An arginine-rich surface poses an awkward problem for a binder, which has to accommodate long, flexible, positively charged side chains while also fitting the nonpolar patches between them. The target here, an RNA polymerase alpha subunit C-terminal domain-containing protein from Hyphomicrobiales, presented such a surface to a helical minibinder of 70 residues. All structures and binding outcomes below came from a structure prediction model, and none was measured in an experiment.

Target sequence: MSRLQEMDRNANGTKRLPQTIVAALLCGRHARVGGRTPRERGRNLTLIAASYSREEILGERGIGPASAERIEQWLSAQGLAFRRSGNYHPI

Starting binder sequence: MKTPRERLEDLFDDVYEIGYNVIRTVQDMEDKYGYDKELKRKILRVLKILDEIQDAIEDLLEILSRMENQ

Modelled complex:
């Protein structure tokens, strides 16, 4: 029972992104939106992730479909989504 | 002088810097020498350890919050 509850909590998308995904975002094409240093980028992961379209995030080194869905769930838990392909997102 | 909260938050951010440097280093190795299954396995373990460190720091921050509200 407790182990299943812990797994369910992790699946809710409210937990911090795992380092495998974080590192890919810190090195990715929109990393500079979060700042110049990895520390600044780590503080601004939401801004970095929301700068991607779904198609773009799937093209990042180290990001497969499962990781992309994890990011999308994590953004959604914060009321955000991936950028629409081909459009600018007003901020 | 930094507060305990600021010190813990700085340590949390230091983990992001470590993870970034680890991944950059591994990417350079793979670009120069090619894919290696054992290297990939070891790197995933390093990243998991970094996750555990950040989890522990979050636990300490939660404890600090409790102390501050007493």
């Amino acid at each position: 029972m407790s182990r299943l509850q812990e797994m369910d909590r992790n699946a809710n998308g409210t937990k911090r992104l795992p380092q495998t995904i974080v590192a890919a975002l810190l090195c990715g094409r929109h990393a500079r939106v979060g700042g110049r240093t990895p520390r600044e980028r780590g503080r601004n992961l939401t801004l970095i992730a929301a700068s991607y379209s779904r198609e773009e995030i799937l093209g990042e080194r180290g990001i497969g479909p499962a990781s992309a869905e994890r990011i999308e769930q994590w953004l959604s838990a914060q009321g955000l989504a991936f950028r629409r392909s081909g459009n600018y997102h007003p901020i | 002088m930094k507060t305990p909260r600021e010190r813990l938050e700085d340590l949390f951010d230091d983990v992001y810097e470590i993870g970034y440097n680890v991944i950059r280093t591994v990417q350079d190795m793979e670009d120069k020498y090619g894919y290696d299954k054992e290297l990939k396995r070891k790197i995933l373990r390093v990243l998991k350890i970094l996750d555990e460190i950040q989890d522990a720091i979050e636990d300490l921050l939660e404890i600090l919050s409790r102390m501050e509200n007493q």

Each round changed the binder and was compared with the baseline, meaning the best design up to that point.

Round 1 combined V15K and D31P in the binder's first helix. Val15 had only grazed target Gln19, while Asp31 had formed a salt bridge with target Arg61. The variant was predicted to bind worse. Lys15 rested against Gln19, but the Arg61 bridge was gone, as was binder Asp10's hold on target Arg39. Proline tends to disrupt helices, though its effect could not be separated from that of the added positive charge.

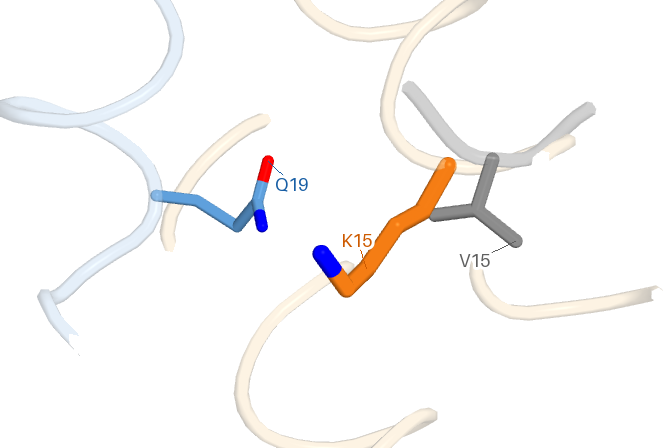
V15K beside target Gln19, with the old side chain in gray, the new one in orange and the target in blue. In every panel, a dashed line is a polar contact in that particular model; some don't hold up in repeat predictions, and the text doesn't count them.

Round 2 made the change E17M at a first-helix glutamate that lay against target Pro38. Computed binding went down sharply. Met17 leaned on target Arg39 instead, binder Asp10 lost its bonds to that arginine, and binder Gln54 lost its hydrogen bond to target Gln19. Removing a negative charge so near Arg39 probably cost more than the new packing returned.

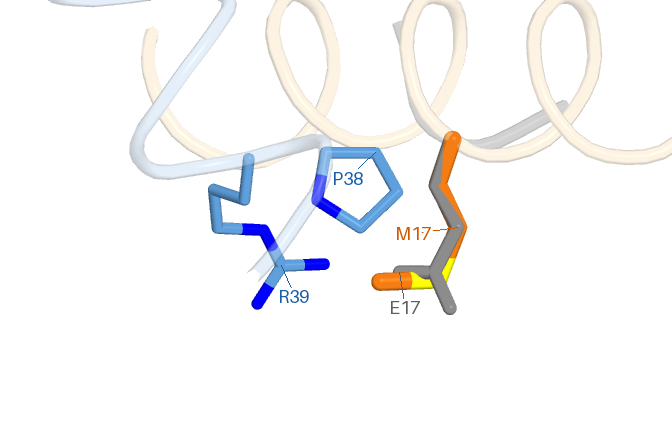
E17M with target Pro38 and Arg39.

In round 3, L50E replaced a second-helix leucine that packed against target Gln19. The predicted effect was negative. Glu50 hardly reached Gln19, and the links from binder Gln54 to Gln19 and from binder Asp10 to target Arg39 lost a hydrogen bond and a salt bridge, respectively. A carboxylate, which prefers to stay hydrated, was probably a poor substitute for nonpolar packing.

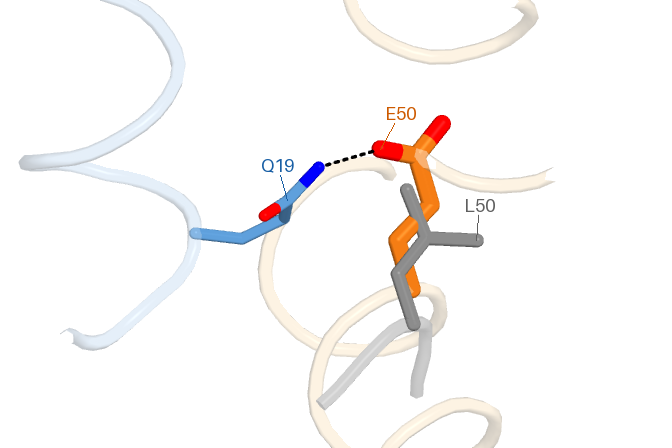
L50E next to target Gln19.

Round 4 paired D13E with Y16T in the first helix. Asp13 had touched target Arg39 and formed a salt bridge with Arg43, and Tyr16 had covered target Val22, Gly42 and Leu45. The pair was predicted to improve binding and became the baseline. Glu13 made salt bridges with target Arg3, Arg39 and Arg43, while Thr16 only skimmed the surface and binder Asp10 let go of Arg39. Glutamate's longer reach may have outweighed the lost aromatic packing, but neither change was tried alone.

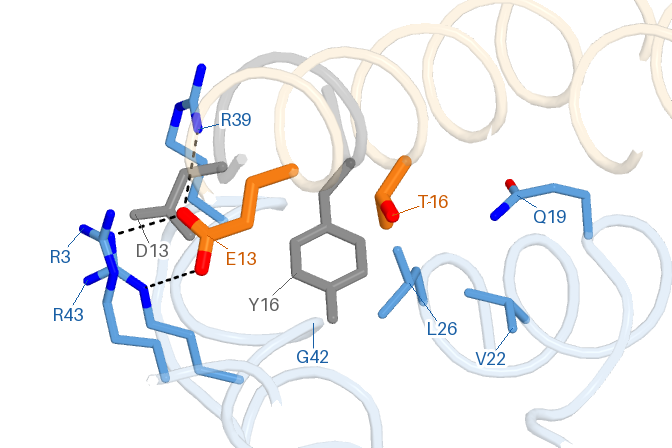
D13E and Y16T among target Arg3, Gln19, Val22, Leu26, Arg39, Gly42 and Arg43.

Round 5 tried V15R, at the valine that lightly touched target Gln19. This design was predicted to bind far worse. Arg15 gained no firm contact, and hydrogen bonds disappeared from binder Asp51 to target Arg16 and from binder Gln54 to target Arg16 and Gln19. A long cation here may have disturbed the neighboring polar network, which would also fit the earlier result with lysine.

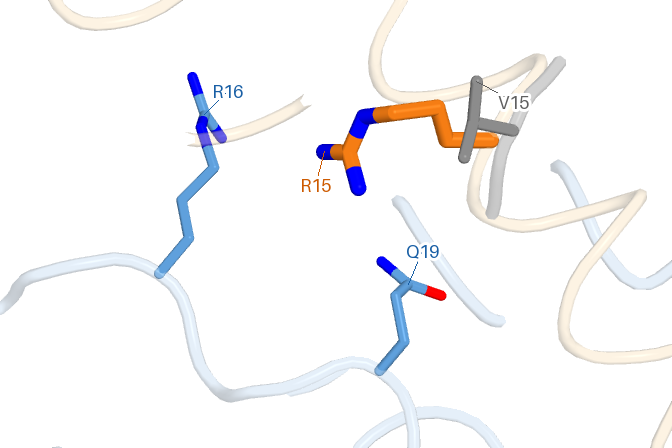
V15R near target Arg16 and Gln19.

Round 6 brought together R24K in the first helix and D55E and E58I in the second. Arg24 had rested on target Cys27, and both acids had paired with target Arg16. Computed binding stayed about level, and the baseline was retained. Lys24 still met Cys27, Glu55 bridged target Arg9 and Arg16, and Ile58 lay against those arginines and Met7. The added contacts may have merely offset the loss of Glu58's salt bridge.

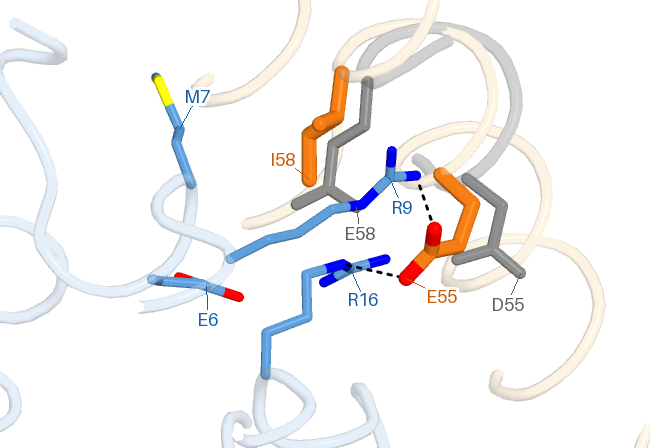
D55E and E58I with target Glu6, Met7, Arg9 and Arg16.

In round 7, L47M altered a second-helix leucine that sat against target Gln19 and Thr20. Computed binding went up, and the change was carried forward. Met47 kept the same partners, and binder Gln54 now also packed against Gln19. The flexible, unbranched methionine plausibly allowed a closer fit on this target helix.

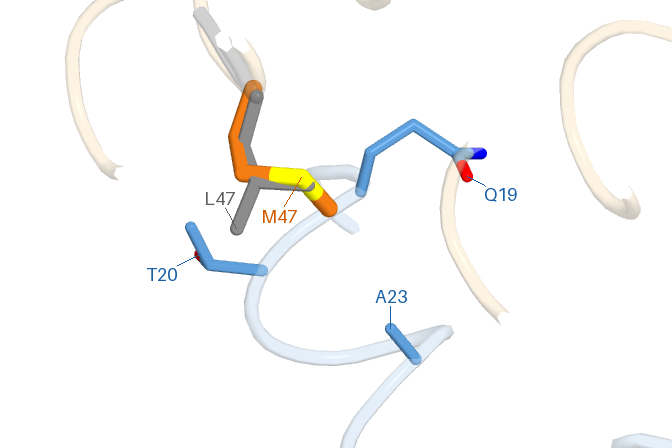
L47M facing target Gln19, Thr20 and Ala23.

Round 8 introduced Q27V in the first helix, where Gln27 had lain along target Arg61 and shared a backbone hydrogen bond with it. The change was predicted to impair binding. Val27 made only faint contact with Arg61, presumably because its side chain was too short to pack there and could not form hydrogen bonds.

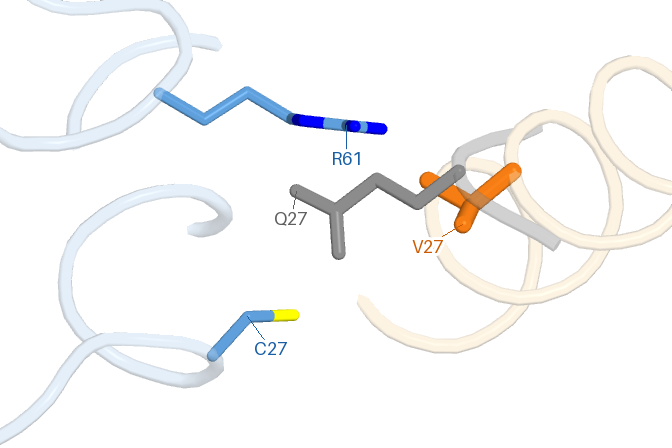
Q27V beside target Cys27 and Arg61.

Round 9 tested D14T at a first-helix aspartate that formed a salt bridge with target Arg39. The predicted effect was neutral, and the change was not kept. Thr14 hydrogen-bonded to the same arginine, suggesting that an uncharged polar group could serve here.

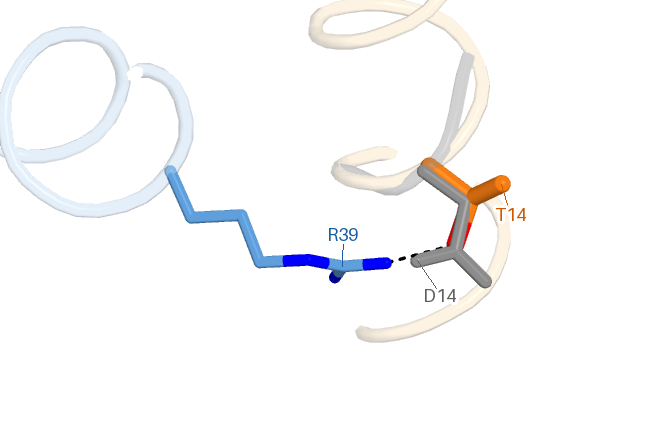
D14T with target Arg39.

Round 10 combined Q27D and D31Q, at the glutamine and aspartate that both engaged target Arg61. The result was predicted to bind worse. Asp27 took up a salt bridge with Arg61, while Gln31 found no lasting partner. Moving the charge along the helix apparently did not make up for Gln27's packing and hydrogen bond.

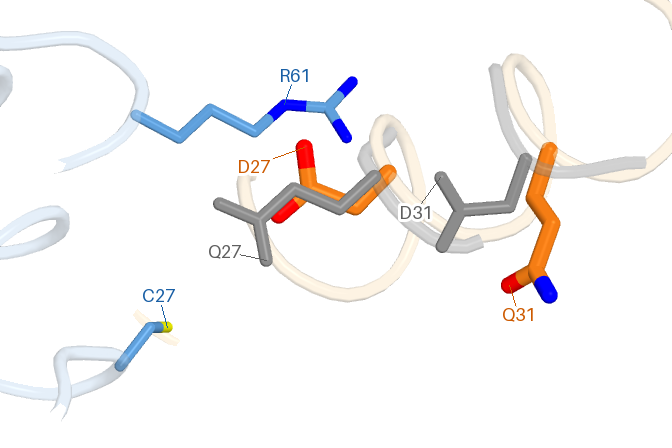
Q27D and D31Q near target Cys27 and Arg61.

Round 11 made I23T and Q27W in the first helix and I43Y in the second. Ile23 had packed against target Ala23 and Gln27 against target Arg61, while Ile43 had no stable contact. The predicted effect was positive, and all three entered the baseline. Trp27 preserved the backbone hydrogen bond with Arg61 and spread across target Ala24, Cys27 and Arg61. Thr23 stayed on Ala23, and Tyr43 just brushed target Thr20. The broad indole ring offered a plausible explanation, although its contribution was not isolated.

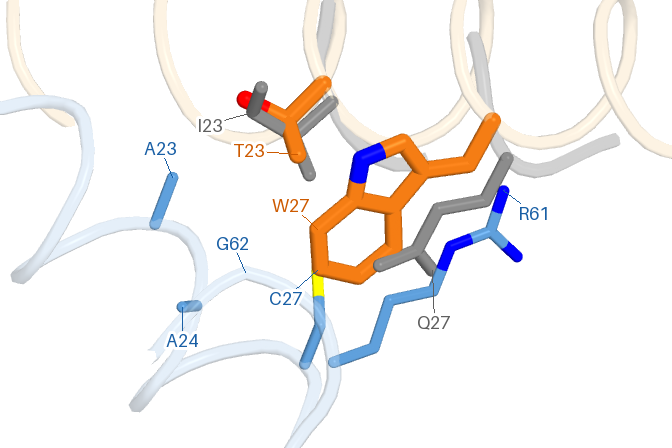
Q27W and I23T with target Ala23, Ala24, Cys27, Arg61 and Gly62.

In round 12, E9Q neutralized a first-helix glutamate that touched target Ser2 and Leu4 and formed a salt bridge with Arg3. Computed binding was essentially unchanged, so the baseline stood. Gln9 held none of those contacts, which suggested that this attachment to the target's probably mobile N-terminus was worth little.

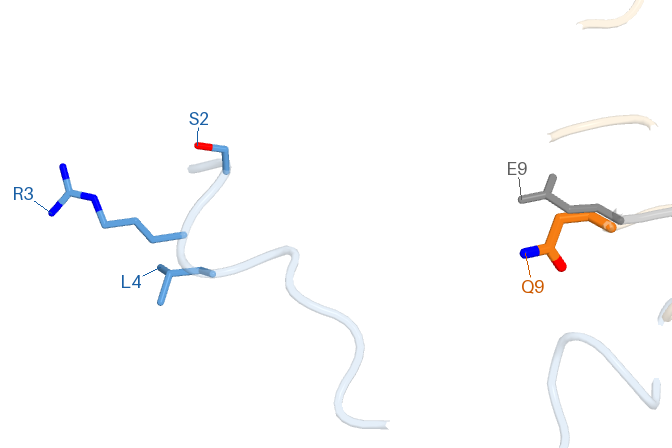
E9Q beside target Ser2, Arg3 and Leu4.

Round 13 joined E9M, W27D and D31W. Glu9 had held the target's N-terminus, Trp27 had covered target Ala24, Cys27 and Arg61, and Asp31 had paired with Arg61. Together the changes were predicted to impair binding. Asp27 bridged to Arg61, but Met9 scarcely met target Arg3 and Trp31 made no persistent contact. As in round 10, an acid at position 27 seemed unable to replace both the packing there and the charge at 31.

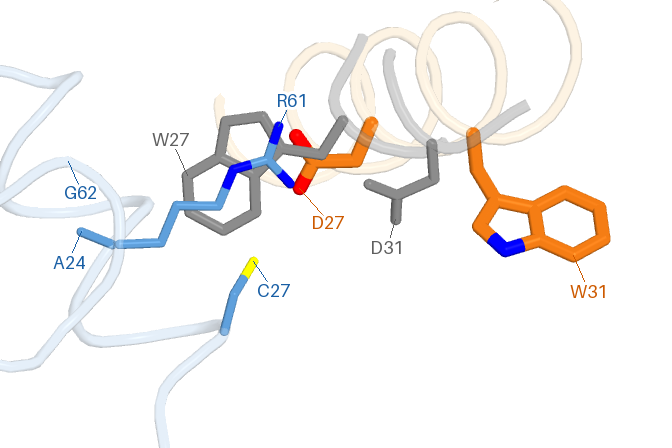
W27D and D31W with target Ala24, Cys27, Arg61 and Gly62.

Round 14 placed R5L, F12W and Y20I in the first helix. Arg5 had grazed target Ser2, Phe12 had rested on target Leu4 and Arg16, and Tyr20 had spanned target Leu26, Cys27 and Pro38. The variant was predicted to bind about as well as the baseline and was set aside. Leu5 settled on Ser2, Trp12 kept the phenylalanine's partners, and Ile20 reached only Leu26. Binder Glu17 also lost a salt bridge with target Arg39. The contacts did not explain why these losses were tolerated.

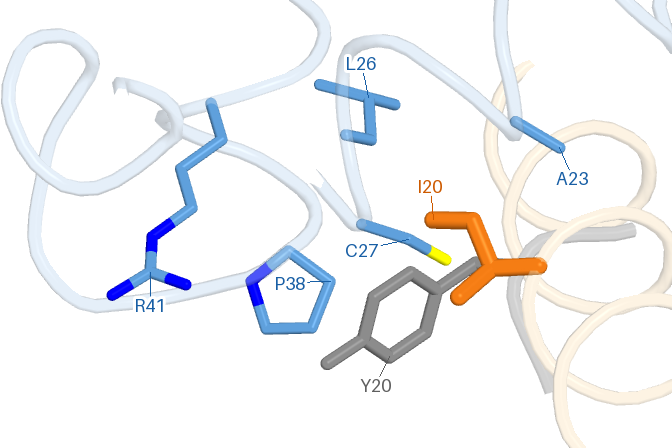
Y20I among target Ala23, Leu26, Cys27, Pro38 and Arg41.

Round 15 comprised F12L, V15M and E30R, also in the first helix. Phe12 had touched target Leu4 and Arg16, Val15 had bordered target Gln19, and Glu30 had paired with target Arg61. Computed binding hardly moved, and none was adopted. Leu12 came away from the target, Met15 and Arg30 made only glancing contacts, and binder Thr16 gained a hydrogen bond to Gln19. The lost interactions may have been minor or compensated.

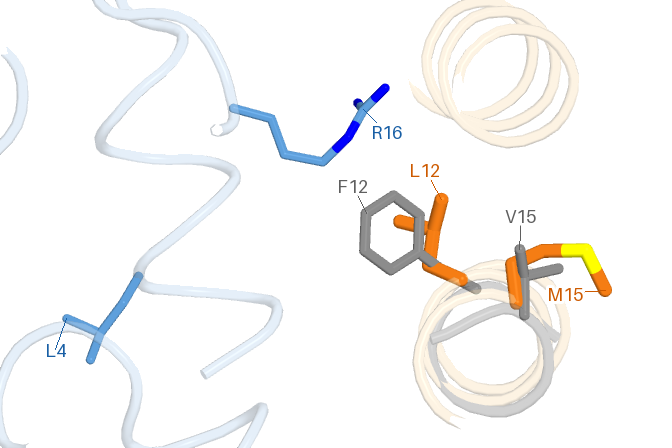
F12L and V15M with target Leu4 and Arg16.

Round 16 tried D51Q in the second helix. Asp51 had formed a salt bridge with target Arg16, backbone hydrogen bonds with Arg16 and Gln19, and packing contacts with Pro18 and Gln19. The predicted effect was negligible, leaving the baseline in place. Gln51 retained the Pro18 contact and the bond to the Gln19 backbone. Nearby binder acids perhaps sufficed for Arg16, against which Glu58 now packed.

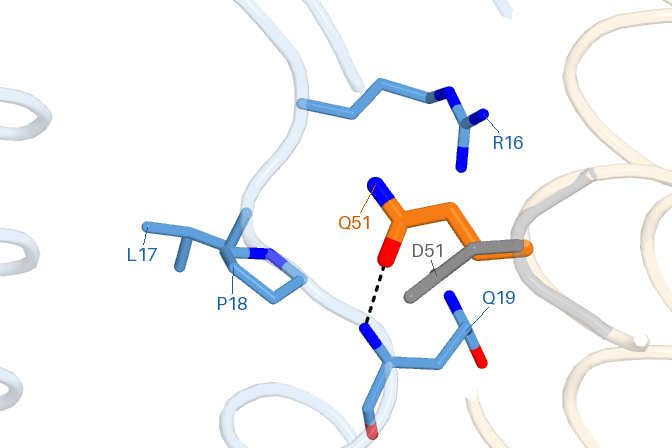
D51Q along target Arg16, Leu17, Pro18 and Gln19.

Round 17 combined E6D, W27S and L50Q. Binder Glu6 had no regular partner, Trp27 had lain over target Ala24, Cys27 and Arg61, and Leu50 by then only skirted target Gln19. Computed binding went down. Asp6 and Gln50 resembled their predecessors in contacts, whereas Ser27 barely reached Arg61. Loss of the ring was a likely cause, though a polar residue at 50 may have contributed, as in round 3.

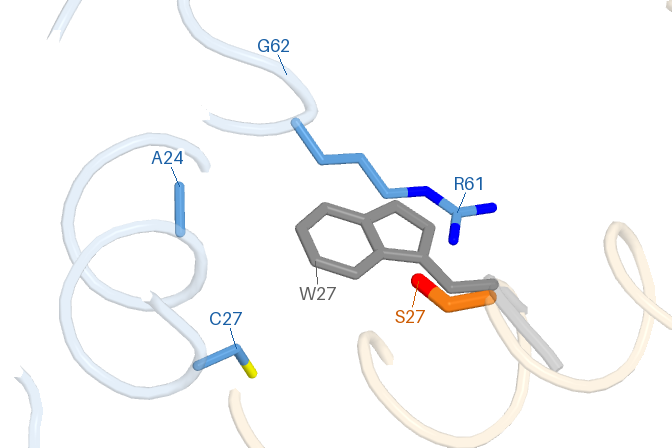
W27S with target Ala24, Cys27, Arg61 and Gly62.

Round 18 made E13V, E17G and R24N in the first helix. Glu13 had bridged target Arg3, Arg39 and Arg43, Glu17 had engaged target Pro38 and Arg39, and Arg24 had brushed target Cys27. This variant was predicted to bind worse. Val13 still packed against Arg39 and Arg43, while Gly17 and Asn24 made little contact. Binder Asp10 picked up salt bridges to both arginines, but apparently could not offset the missing glutamates or glycine's tendency to loosen a helix.

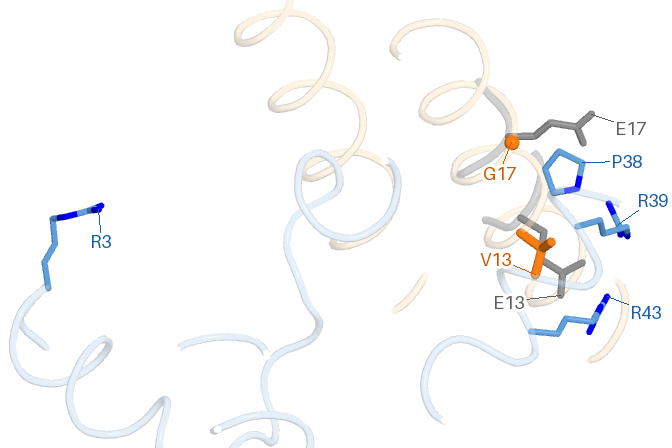
E13V and E17G near target Arg3, Pro38, Arg39 and Arg43.

The best design overall was that of round 11, which carried D13E, Y16T, I23T, Q27W, I43Y and L47M. It was predicted to bind far better than the start, and its interface was modelled with confidence.

Final binder sequence: MKTPRERLEDLFEDVTEIGYNVTRTVWDMEDKYGYDKELKRKYLRVMKILDEIQDAIEDLLEILSRMENQ

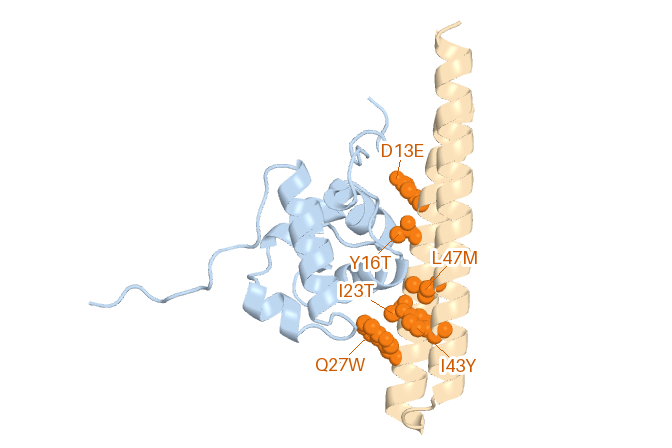
The whole final complex, with the target in pale blue, the binder in pale orange and the side chains that differ from the start as orange spheres.

Overall, the predictions favored a binder that met the target's arginines with acids and packed closely beside them. On the first helix, this meant glutamates at 13 and 17 facing the region around target Arg39, tryptophan at 27 over target Ala24, Cys27 and Arg61, and aspartate at 31 paired with Arg61. The evidence for Glu13, Trp27 and Asp31 came only from combined changes. On the second helix, they favored methionine at 47 and leucine at 50 near target Gln19, with hydrogen-bonding side chains at 51 and 54 and acids close to target Arg16.

Binder positions 9, 12, 14, 20 and 30 tolerated at least some substitution despite touching the target. The predictions argued against a positive charge at 15, loss of the acid at 17 or 31, a small side chain at 27, and a charged or polar residue at 50.